User: The target is a chalcone isomerase domain-containing protein from Betaproteobacteria.

Target sequence: MRQFNPVKRPLATLLLACAALAAWAQPLEVEGVKLEATTQLGAAKLQLNGAGLRTKVFFKVYVAGLYMPQKAASAAQLLAQKGARRVTITMLRNVDAESFANALNDGLRDNHTEAQFAAMKPQIDALNTNLKAVGEAKKGDVIHFEFVPDVGTQVTVNGQARGSVIAGEDFFTSVLRIWLGDKPVDGNLKKALIGS

Starting minibinder: SEQEEAELLEVLEEVVFNFLLFFSSDPNQELVIEIAEALLAGARAGGEAGFLAAIARQPPRYRRTVERVTRRYMRRYRRRKQ

Here is the predicted structure of the unmutated complex.
Amino acid sequence: MRQFNPVKRPLATLLLACAALAAWAQPLEVEGVKLEATTQLGAAKLQLNGAGLRTKVFFKVYVAGLYMPQKAASAAQLLAQKGARRVTITMLRNVDAESFANALNDGLRDNHTEAQFAAMKPQIDALNTNLKAVGEAKKGDVIHFEFVPDVGTQVTVNGQARGSVIAGEDFFTSVLRIWLGDKPVDGNLKKALIGS
Amino acid sequence: SEQEEAELLEVLEEVVFNFLLFFSSDPNQELVIEIAEALLAGARAGGEAGFLAAIARQPPRYRRTVERVTRRYMRRYRRRKQ
């Protein structure tokens, strides 16, 4: 009499391999928001460094994803990178235009010296004009804050540009400090964007 | 109806959320949160009228912002009910 014991081991190995491939192929998901592992921005293919939830008190605000030229494990390494870079934001609730702009401006002020903030005043004013052109951020809106080399910083909502492009590669590094700086808008979000 | 009351409360919670976000860097976060709680308590006790009464008791610095946000969100809510 023959037993079928050995045949089952190959099937278990195949199932484990399939599960590993499926897990590797899956997009990162945060609060039901799916983020692709890579994205194209201009001529660059960017890597998803991390993604996380922005909260305020008990409120879930948005899911953010950080797309960089190279993955890195510290804020200092991420802030040192140049070239194409993107913060993608998927809104989980409505945010009034004034409230959104004020929170971003506070993030810039909190993460820069008074002299640095004053030196960026023209770019901050341009960013605020772009944020007013966004208006209310509605639940489900996908907002990009992005830098494209030789173009500048722009804001898009659902793939459509809002306002004008803001020159200066270092300005976008300052924008990143809203989320990655020493006084981030959300400390847990900062950790999630870094991937730790 | 219960559905209409829940829908209104959801809208008023969005107003309170935007208030909290607007004042994220206010040096008196304990007061900002206390105001947010008072506004929500007003809404739960008396709907829109209770919410507006709670707004009226707040210091002018905070009242102006929440009044502006409330008018915007309530106009949208009323249009949907048409």
């Amino acid at each position: 009499m023959r037993q079928f014991n050995p045949v089952k081991r190959p099937l278990a190995t195949l199932l484990l391999a399939c599960a590993a491939l499926a897990a590797w192929a899956q997009p990162l998901e945060v609060e039901g928001v799916k983020l692709e592992a890579t994205t194209q921005l201009g001529a660059a293919k960017l890597q998803l460094n991390g993604a996380g939830l922005r909260t305020k008190v008990f409120f879930k605000v948005y899911v953010a994803g950080l797309y960089m030229p190279q993955k890195a494990a510290s804020a200092a390494q991420l802030l040192a990178q140049k070239g194409a870079r993107r913060v993608t934001i998927t809104m989980l609730r409505n945010v009034d235009a004034e409230s959104f702009a004020n929170a971003l401006n506070d993030g810039l002020r909190d993460n820069h010296t008074e002299a640095q903030f004053a030196a960026m005043k023209p770019q901050i004013d341009a960013l605020n004009t772009n944020l007013k052109a966004v208006g209310e951020a509605k639940k489900g809106d996908v907002i990009h804050f992005e830098f494209v080399p030789d173009v500048g910083t722009q804001v898009t909502v659902n793939g459509q540009a809002r306002g004008s492009v803001i020159a200066g590669e270092d300005f976008f590094t300052s924008v990143l400090r809203i989320w990655l700086g020493d006084k981030p808008v959300d400390g847990n979000l900062k950790k999630a964007l870094i991937g730790s | 109806s219960e559905q209409e009351e829940a829908e209104l409360l959801e809208v008023l919670e969005e107003v309170v959320f935007n208030f909290l976000l607007f004042f994220s860097s206010d040096p008196n976060q304990e007061l900002v949160i206390e105001i947010a709680e008072a506004l929500l308590a007003g809404a739960r006790a008396g709907g829109e009228a209770g919410f507006l009464a709670a707004i009226a008791r707040q210091p002018p610095r905070y009242r102006r912002t929440v009044e502006r946000v409330t008018r915007r969100y309530m106009r949208r809510y009323r249009r949907r009910k048409q």

None of these binders has been made or tested; all structures and binding effects are predictions.

Does F22L in the binder cost us anything in binding to the target?

Reply: No, it brings a large predicted gain. F22, on helix 1, lies against the target's E98, S99 and N102, with a backbone hydrogen bond to N102, whereas L22 makes no lasting contact in this model. Elsewhere, binder V16, L21 and E37 pick up target F59, K56 and F58 respectively, while binder N18 lets go of target V95 and D96. Removing the ring may let the binder settle differently. This variant becomes the parent.

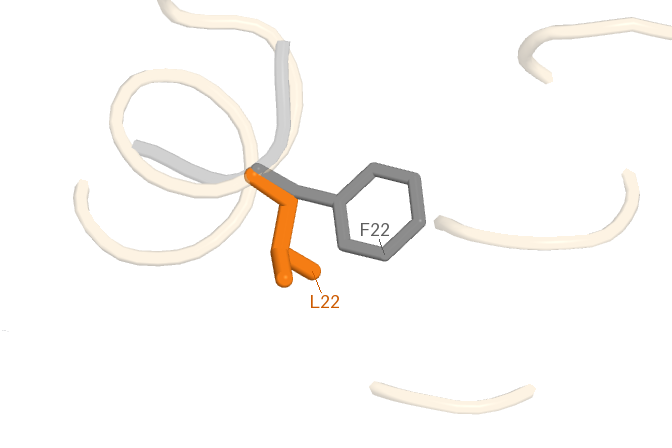
F22L, with the old binder overlaid on the new pose and no target residue near enough to draw; close-ups show old side chains in gray, new ones in orange and target residues in blue. The close-ups each come from a single predicted structure, whose polar contacts are dashed; the text follows the consensus of the predictions, so the two can differ.

User: Summarise the binding consequence of Y73R.

Reply: Predicted binding is essentially unaltered. In this parent, neither tyrosine nor arginine at this helix 4 position holds on to the target, so there seems little to gain or lose. The parent stays.

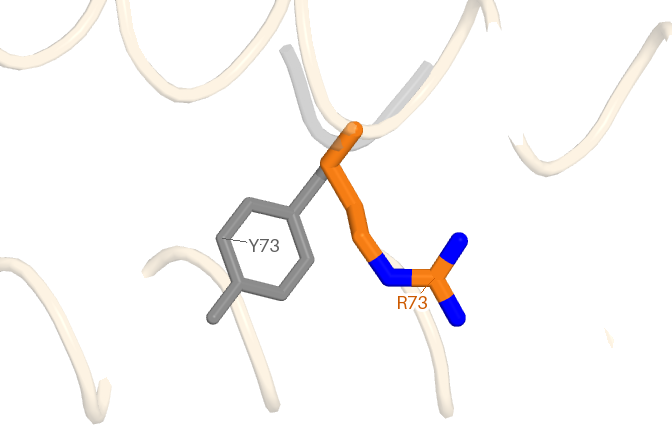
Y73R, with no target residue close enough to show.

User: Tell me whether F17L affects how the binder binds the target.

Reply: It seems to: predicted binding improves greatly. On helix 1, L17 keeps the phenylalanine's contacts with target K56, F59, V61 and R93, giving up only V95. Binder E13 gains packing against target F59 and a salt bridge to R93, while binder E14 trades its bridge to R93 for a hydrogen bond to N94. Leucine probably fits this largely nonpolar patch more comfortably than a rigid ring. F17L is carried forward.

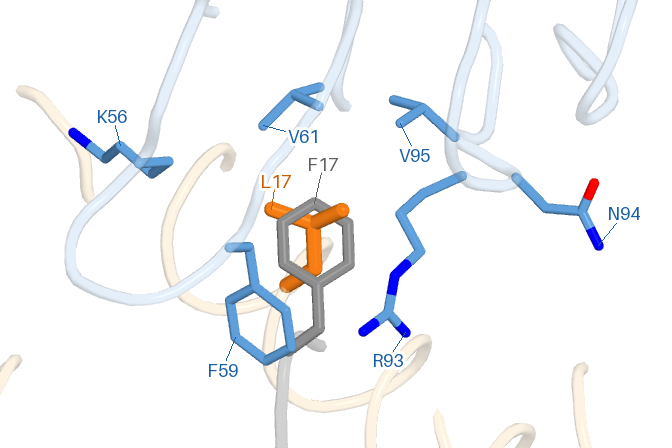
F17L among target K56, F59, V61, R93, N94 and V95.

User: Would the E14R variant be a stronger or a weaker candidate?

Reply: Much weaker, by prediction. The arginine still touches target N94 but lacks the glutamate's hydrogen bond to it, and binder N18 loses its bond to the N94 backbone. A long, positive side chain plausibly suits this loop poorly, given the target's own R93 next door. The parent keeps E14.

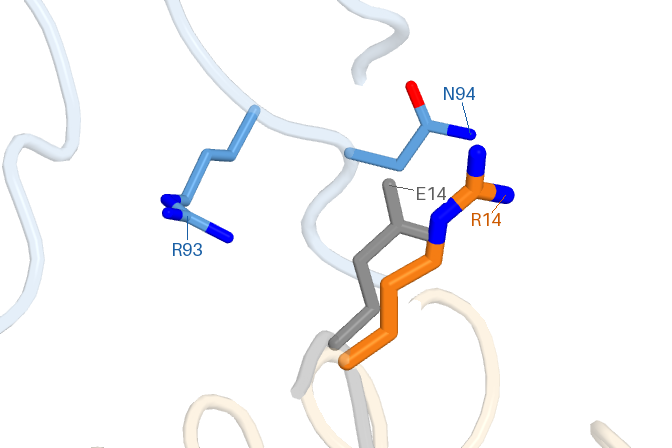
E14R beside target R93 and N94.

User: Assume E14N+L17M were introduced. Is binding predicted to drop?

Reply: No, it is predicted to stay about level. Binder N14 hydrogen-bonds to target R93 in place of N94, and M17 retains target F59, V61 and R93 but not K56. A small polar residue and a flexible hydrophobic one appear to be adequate stand-ins together, though their separate effects are unknown. Neither is kept.

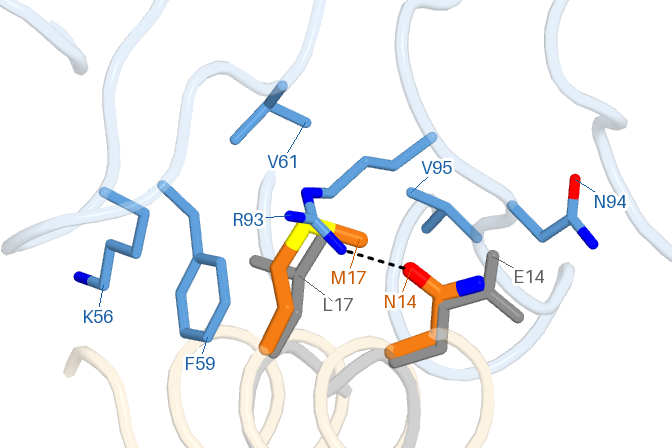
E14N+L17M with target K56, F59, V61, R93, N94 and V95.

User: Does F23M help or hurt?

Reply: Neither, in the prediction. This helix 1 position has no persistent target contact with either side chain. Binder S25 loses its hydrogen bond to target D106, apparently at little cost. The parent is unchanged.

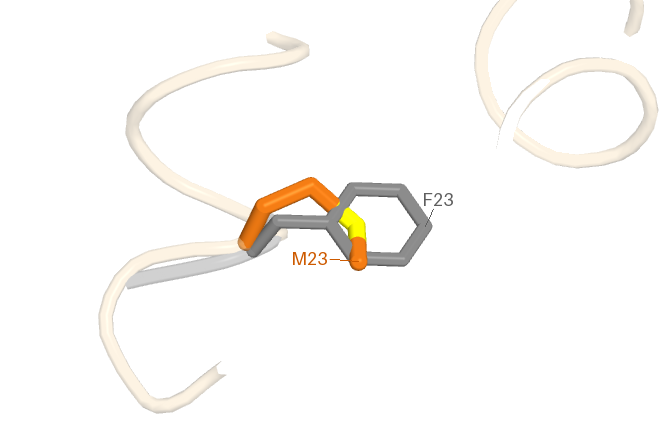
F23M, with no target residue within drawing distance.

User: Does I33V cost us anything in binding?

Reply: No cost is predicted; binding holds. Both side chains reach target V57 from helix 2, so isoleucine's extra carbon looks dispensable. With no clear gain, the parent retains I33.

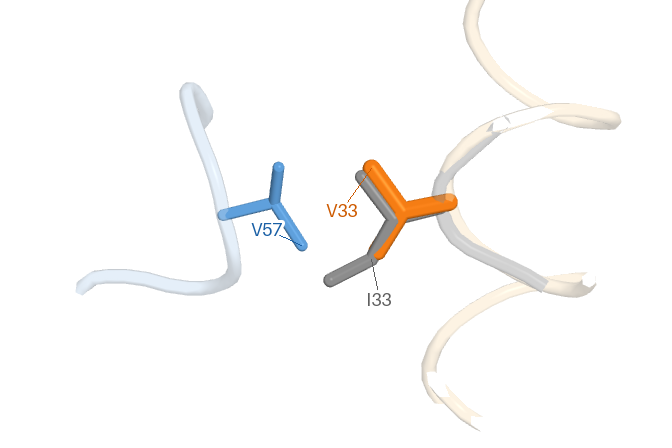
I33V next to target V57.

User: Summarise what E13R does to binding.

Reply: Reduced binding is predicted. This helix 1 residue still rests against target F59, but its salt bridge with target R93 gives way to two positive charges close together, a likely reason for the drop. Binder E10 takes up a bridge to R93, and N18 exchanges its hydrogen bond with the target's N94 backbone for a backbone bond with S99. Binder Y73 and R76 also lose their polar links to target D96. E13 stays.

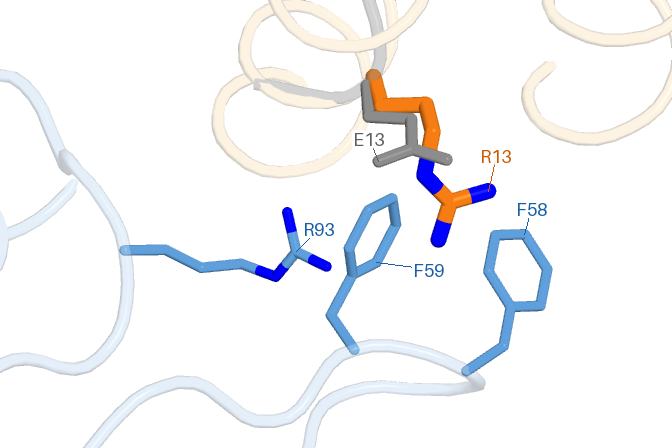
E13R with target F58, F59 and R93.

User: Tell me whether L17Y affects binding.

Reply: It seems to: predicted binding weakens sharply. L17 nestles among target K56, F59, V61 and R93, but the tyrosine variant cannot be placed reliably on the target, so its contacts offer no explanation. Since phenylalanine also trails leucine here, an aromatic ring may be too bulky, and burying a hydroxyl could add a penalty. The parent keeps L17.

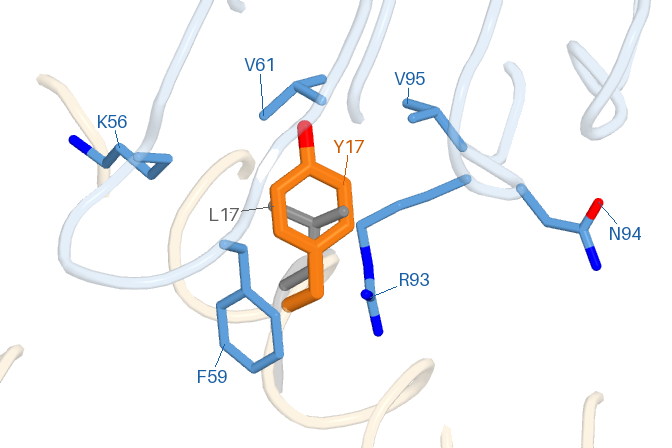
L17Y with target K56, F59, V61, R93, N94 and V95.

User: Would V66L make a stronger or a weaker candidate?

Reply: Neither; it is modelled as roughly equivalent. Valine and leucine both lack a stable target contact at this helix 4 position, and the swap preserves its hydrophobic character. It is not carried forward.

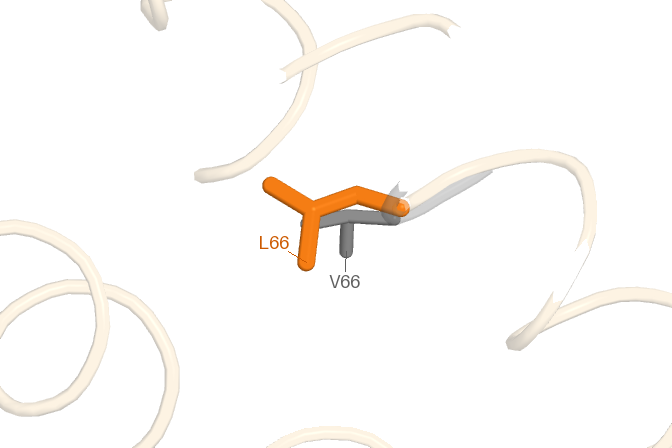
V66L, with no target residue near enough to appear.

User: Assume the next step is E37D. Is binding predicted to drop?

Reply: No, it is predicted to stay level. E37, on helix 2, leans against target F58, which the shorter aspartate only grazes. That contact therefore seems to contribute little. The parent stays.

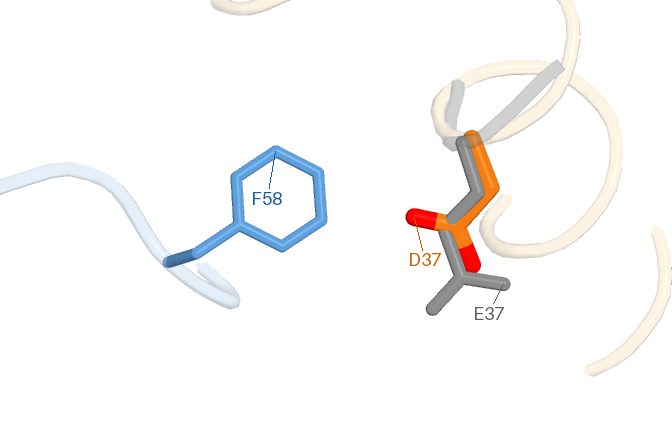
E37D near target F58.

User: Does E14D+Y73R help or hurt?

Reply: It helps, according to the prediction. D14 keeps the hydrogen bond to target N94 and adds a salt bridge to R93. Y73, which in this parent touches and hydrogen-bonds to target D96, becomes an arginine that lies against N94 and forms salt bridges with D96 and E136. Binder N18 also gains contact with D96.

Both new side chains meet opposite charges, which may explain the gain. Y73R alone is neutral in an earlier parent, but neither substitution is isolated in this one, so the credit belongs to the pair. This variant becomes the parent.

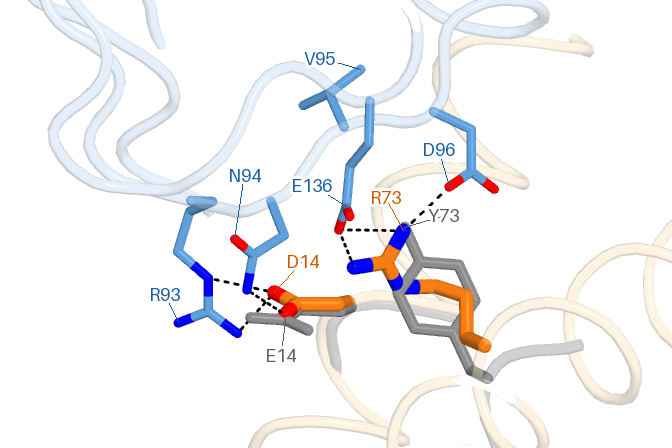
E14D+Y73R with target R93, N94, V95, D96 and E136.

User: Does D14Y+L22T cost us anything?

Reply: Yes, a great deal of predicted binding is lost. Y14 lies along target N94, V95 and D96 without the aspartate's salt bridge or hydrogen bond. L22, which by now contacts target E98, S99 and N102 and has a backbone hydrogen bond to N102, becomes a threonine that merely brushes S99. Binder E10, L17 and N18 also lose their links to target K139, V61 and the N94 backbone, respectively. Lost polar pairing, lost packing or both could be responsible. Neither substitution is kept.

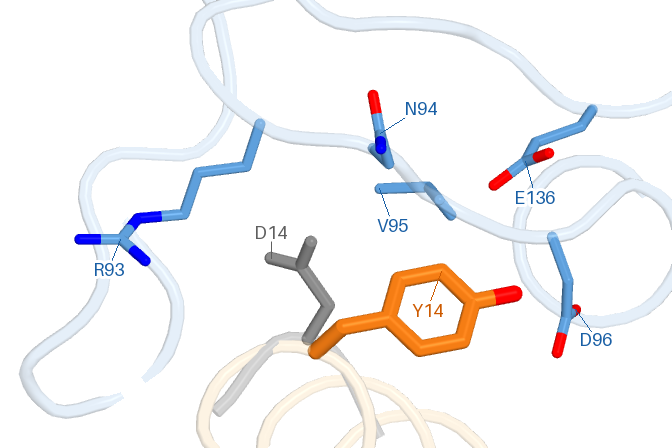
D14Y with target R93, N94, V95, D96 and E136.

User: Summarise the binding consequence of R73H.

Reply: Computed binding is about the same. Histidine touches and hydrogen-bonds to target D96, replacing arginine's salt bridges and its contact with N94, while binder R72 gains packing against D96. The bridges from position 73 thus seem dispensable, perhaps because the binder's neighbouring arginines serve the same acidic patch. The parent retains R73.

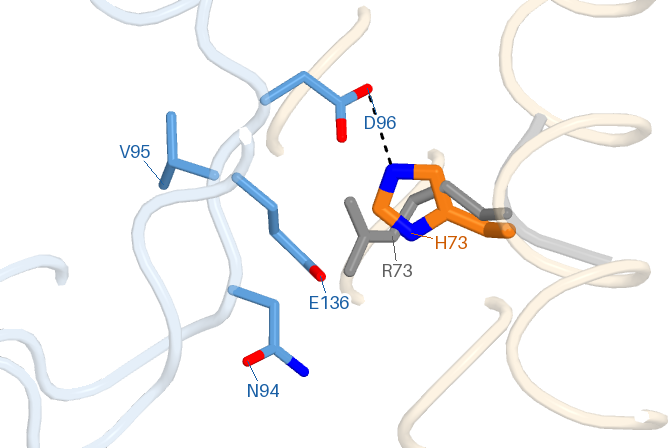
R73H with target N94, V95, D96 and E136.

User: Tell me whether E13Y+N18L affects binding.

Reply: It seems to: modelled binding weakens greatly. Y13 keeps contact with target F59 but cannot form the salt bridge to R93. N18, also on helix 1, hydrogen-bonds to target S99 and the backbone of N94 and D96, whereas leucine only touches D96.

Binder E10 switches from target K139 to R93, L20 gains target F58, L21 loses its backbone bond to target N102, and L22 loses target E98. Stripping polar partners from the target's loop is a plausible cause, though the two substitutions cannot be weighed separately. The parent stands.

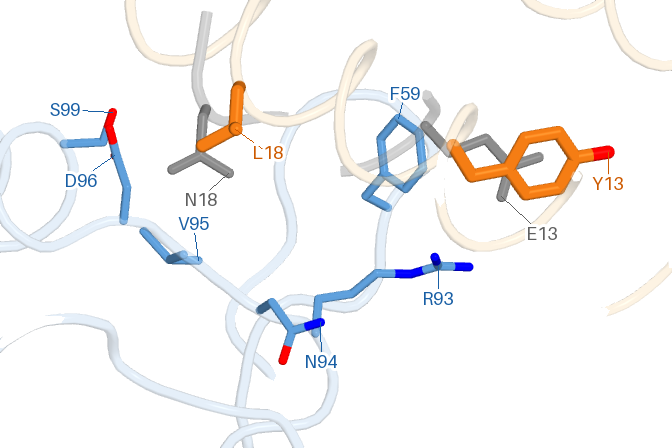
E13Y+N18L with target F59, R93, N94, V95, D96 and S99.

User: Would I33V be a stronger or a weaker candidate on the current parent?

Reply: Neither; it is again predicted to be equivalent. Valine preserves the contact with target V57, as in the earlier step, so a smaller hydrophobic residue seems sufficient. I33 stays.

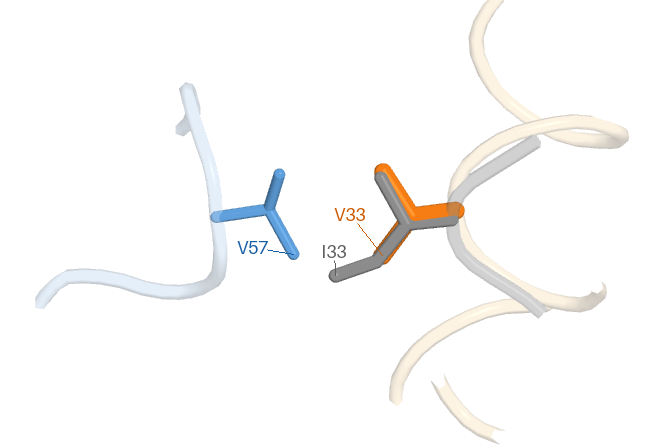
I33V against target V57.

User: Assume I33Y were introduced. Is binding expected to drop?

Reply: No, it is expected to hold level. Tyrosine meets target V57 just as isoleucine does, suggesting that this position has room for side chains of quite different sizes. The parent is unchanged.

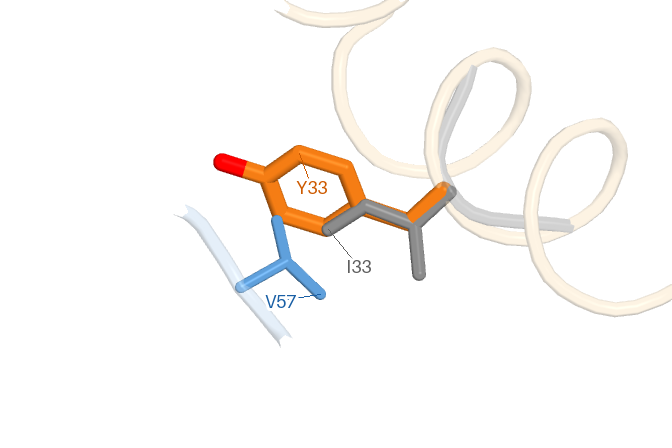
I33Y beside target V57.

User: Does S25R help or hurt?

Reply: Neither, as modelled. S25, in the loop after helix 1, hydrogen-bonds to target D106. Arginine instead lies against target D106 and R109 and forms a salt bridge with D110. Repulsion from R109 and the lost hydrogen bond may offset the new bridge. The substitution is not kept.

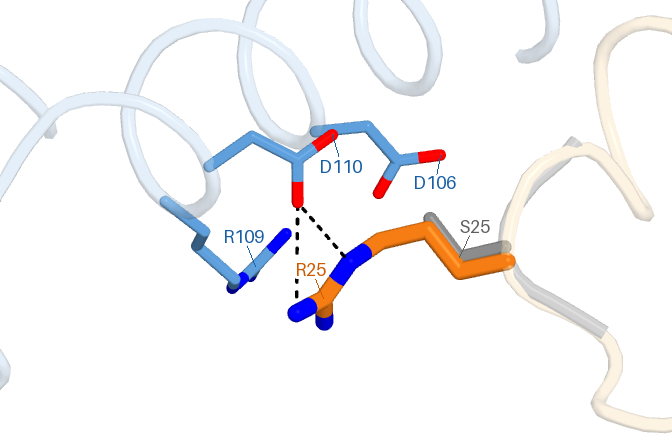
S25R with target D106, R109 and D110.

User: Which design is best overall, and what does this target want from a binder?

Reply: The best is E14D+F17L+L22's parent substitution F22L+Y73R, that is, the starting binder with D14, L17, L22 and R73. It is predicted to bind far better than the start, and its interface is modelled with confidence.

Final sequence: SEQEEAELLEVLEDVVLNFLLLFSSDPNQELVIEIAEALLAGARAGGEAGFLAAIARQPPRYRRTVERVTRRRMRRYRRRKQ

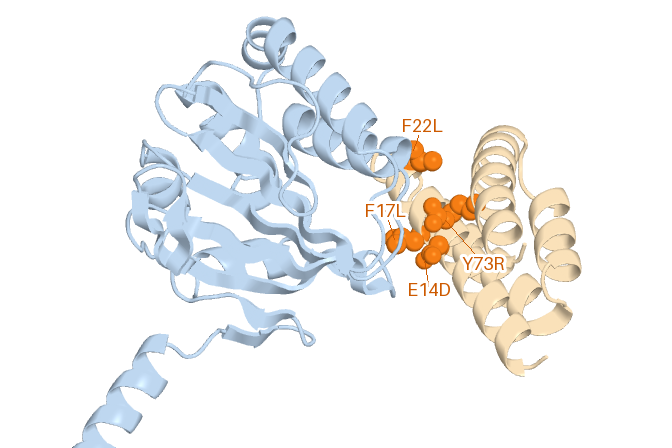
The whole final complex, with the target in pale blue, the binder in pale orange and the side chains that differ from the start as orange spheres.

The predictions favor a helix 1 with an aliphatic face. Binder V16, L17, L20 and L21 together cover target K56, V57, F59, V61 and V95, while L22 meets the target helix at E98, S99 and N102. The clearest preferences are for leucine over phenylalanine at binder positions 17 and 22. Methionine at 17 is tolerated alongside N14, but tyrosine there is strongly disfavored.

Beside that face, they favor polar partners for the target loop from R93 to D96: glutamate at binder position 13, an acidic or small polar residue at 14, and asparagine at 18. Arginine at 13 or 14, near target R93, is best avoided. So are D14Y+L22T and E13Y+N18L, although the evidence there, including the case for N18, comes from paired substitutions.

On helix 4, binder R68, R72, R73 and R76 complement the target's acidic D96, E98 and E136, though histidine serves about as well at 73 and the other three are never varied. Binder positions 23, 25, 33, 37 and 66 accept the substitutions tried with little change in predicted binding.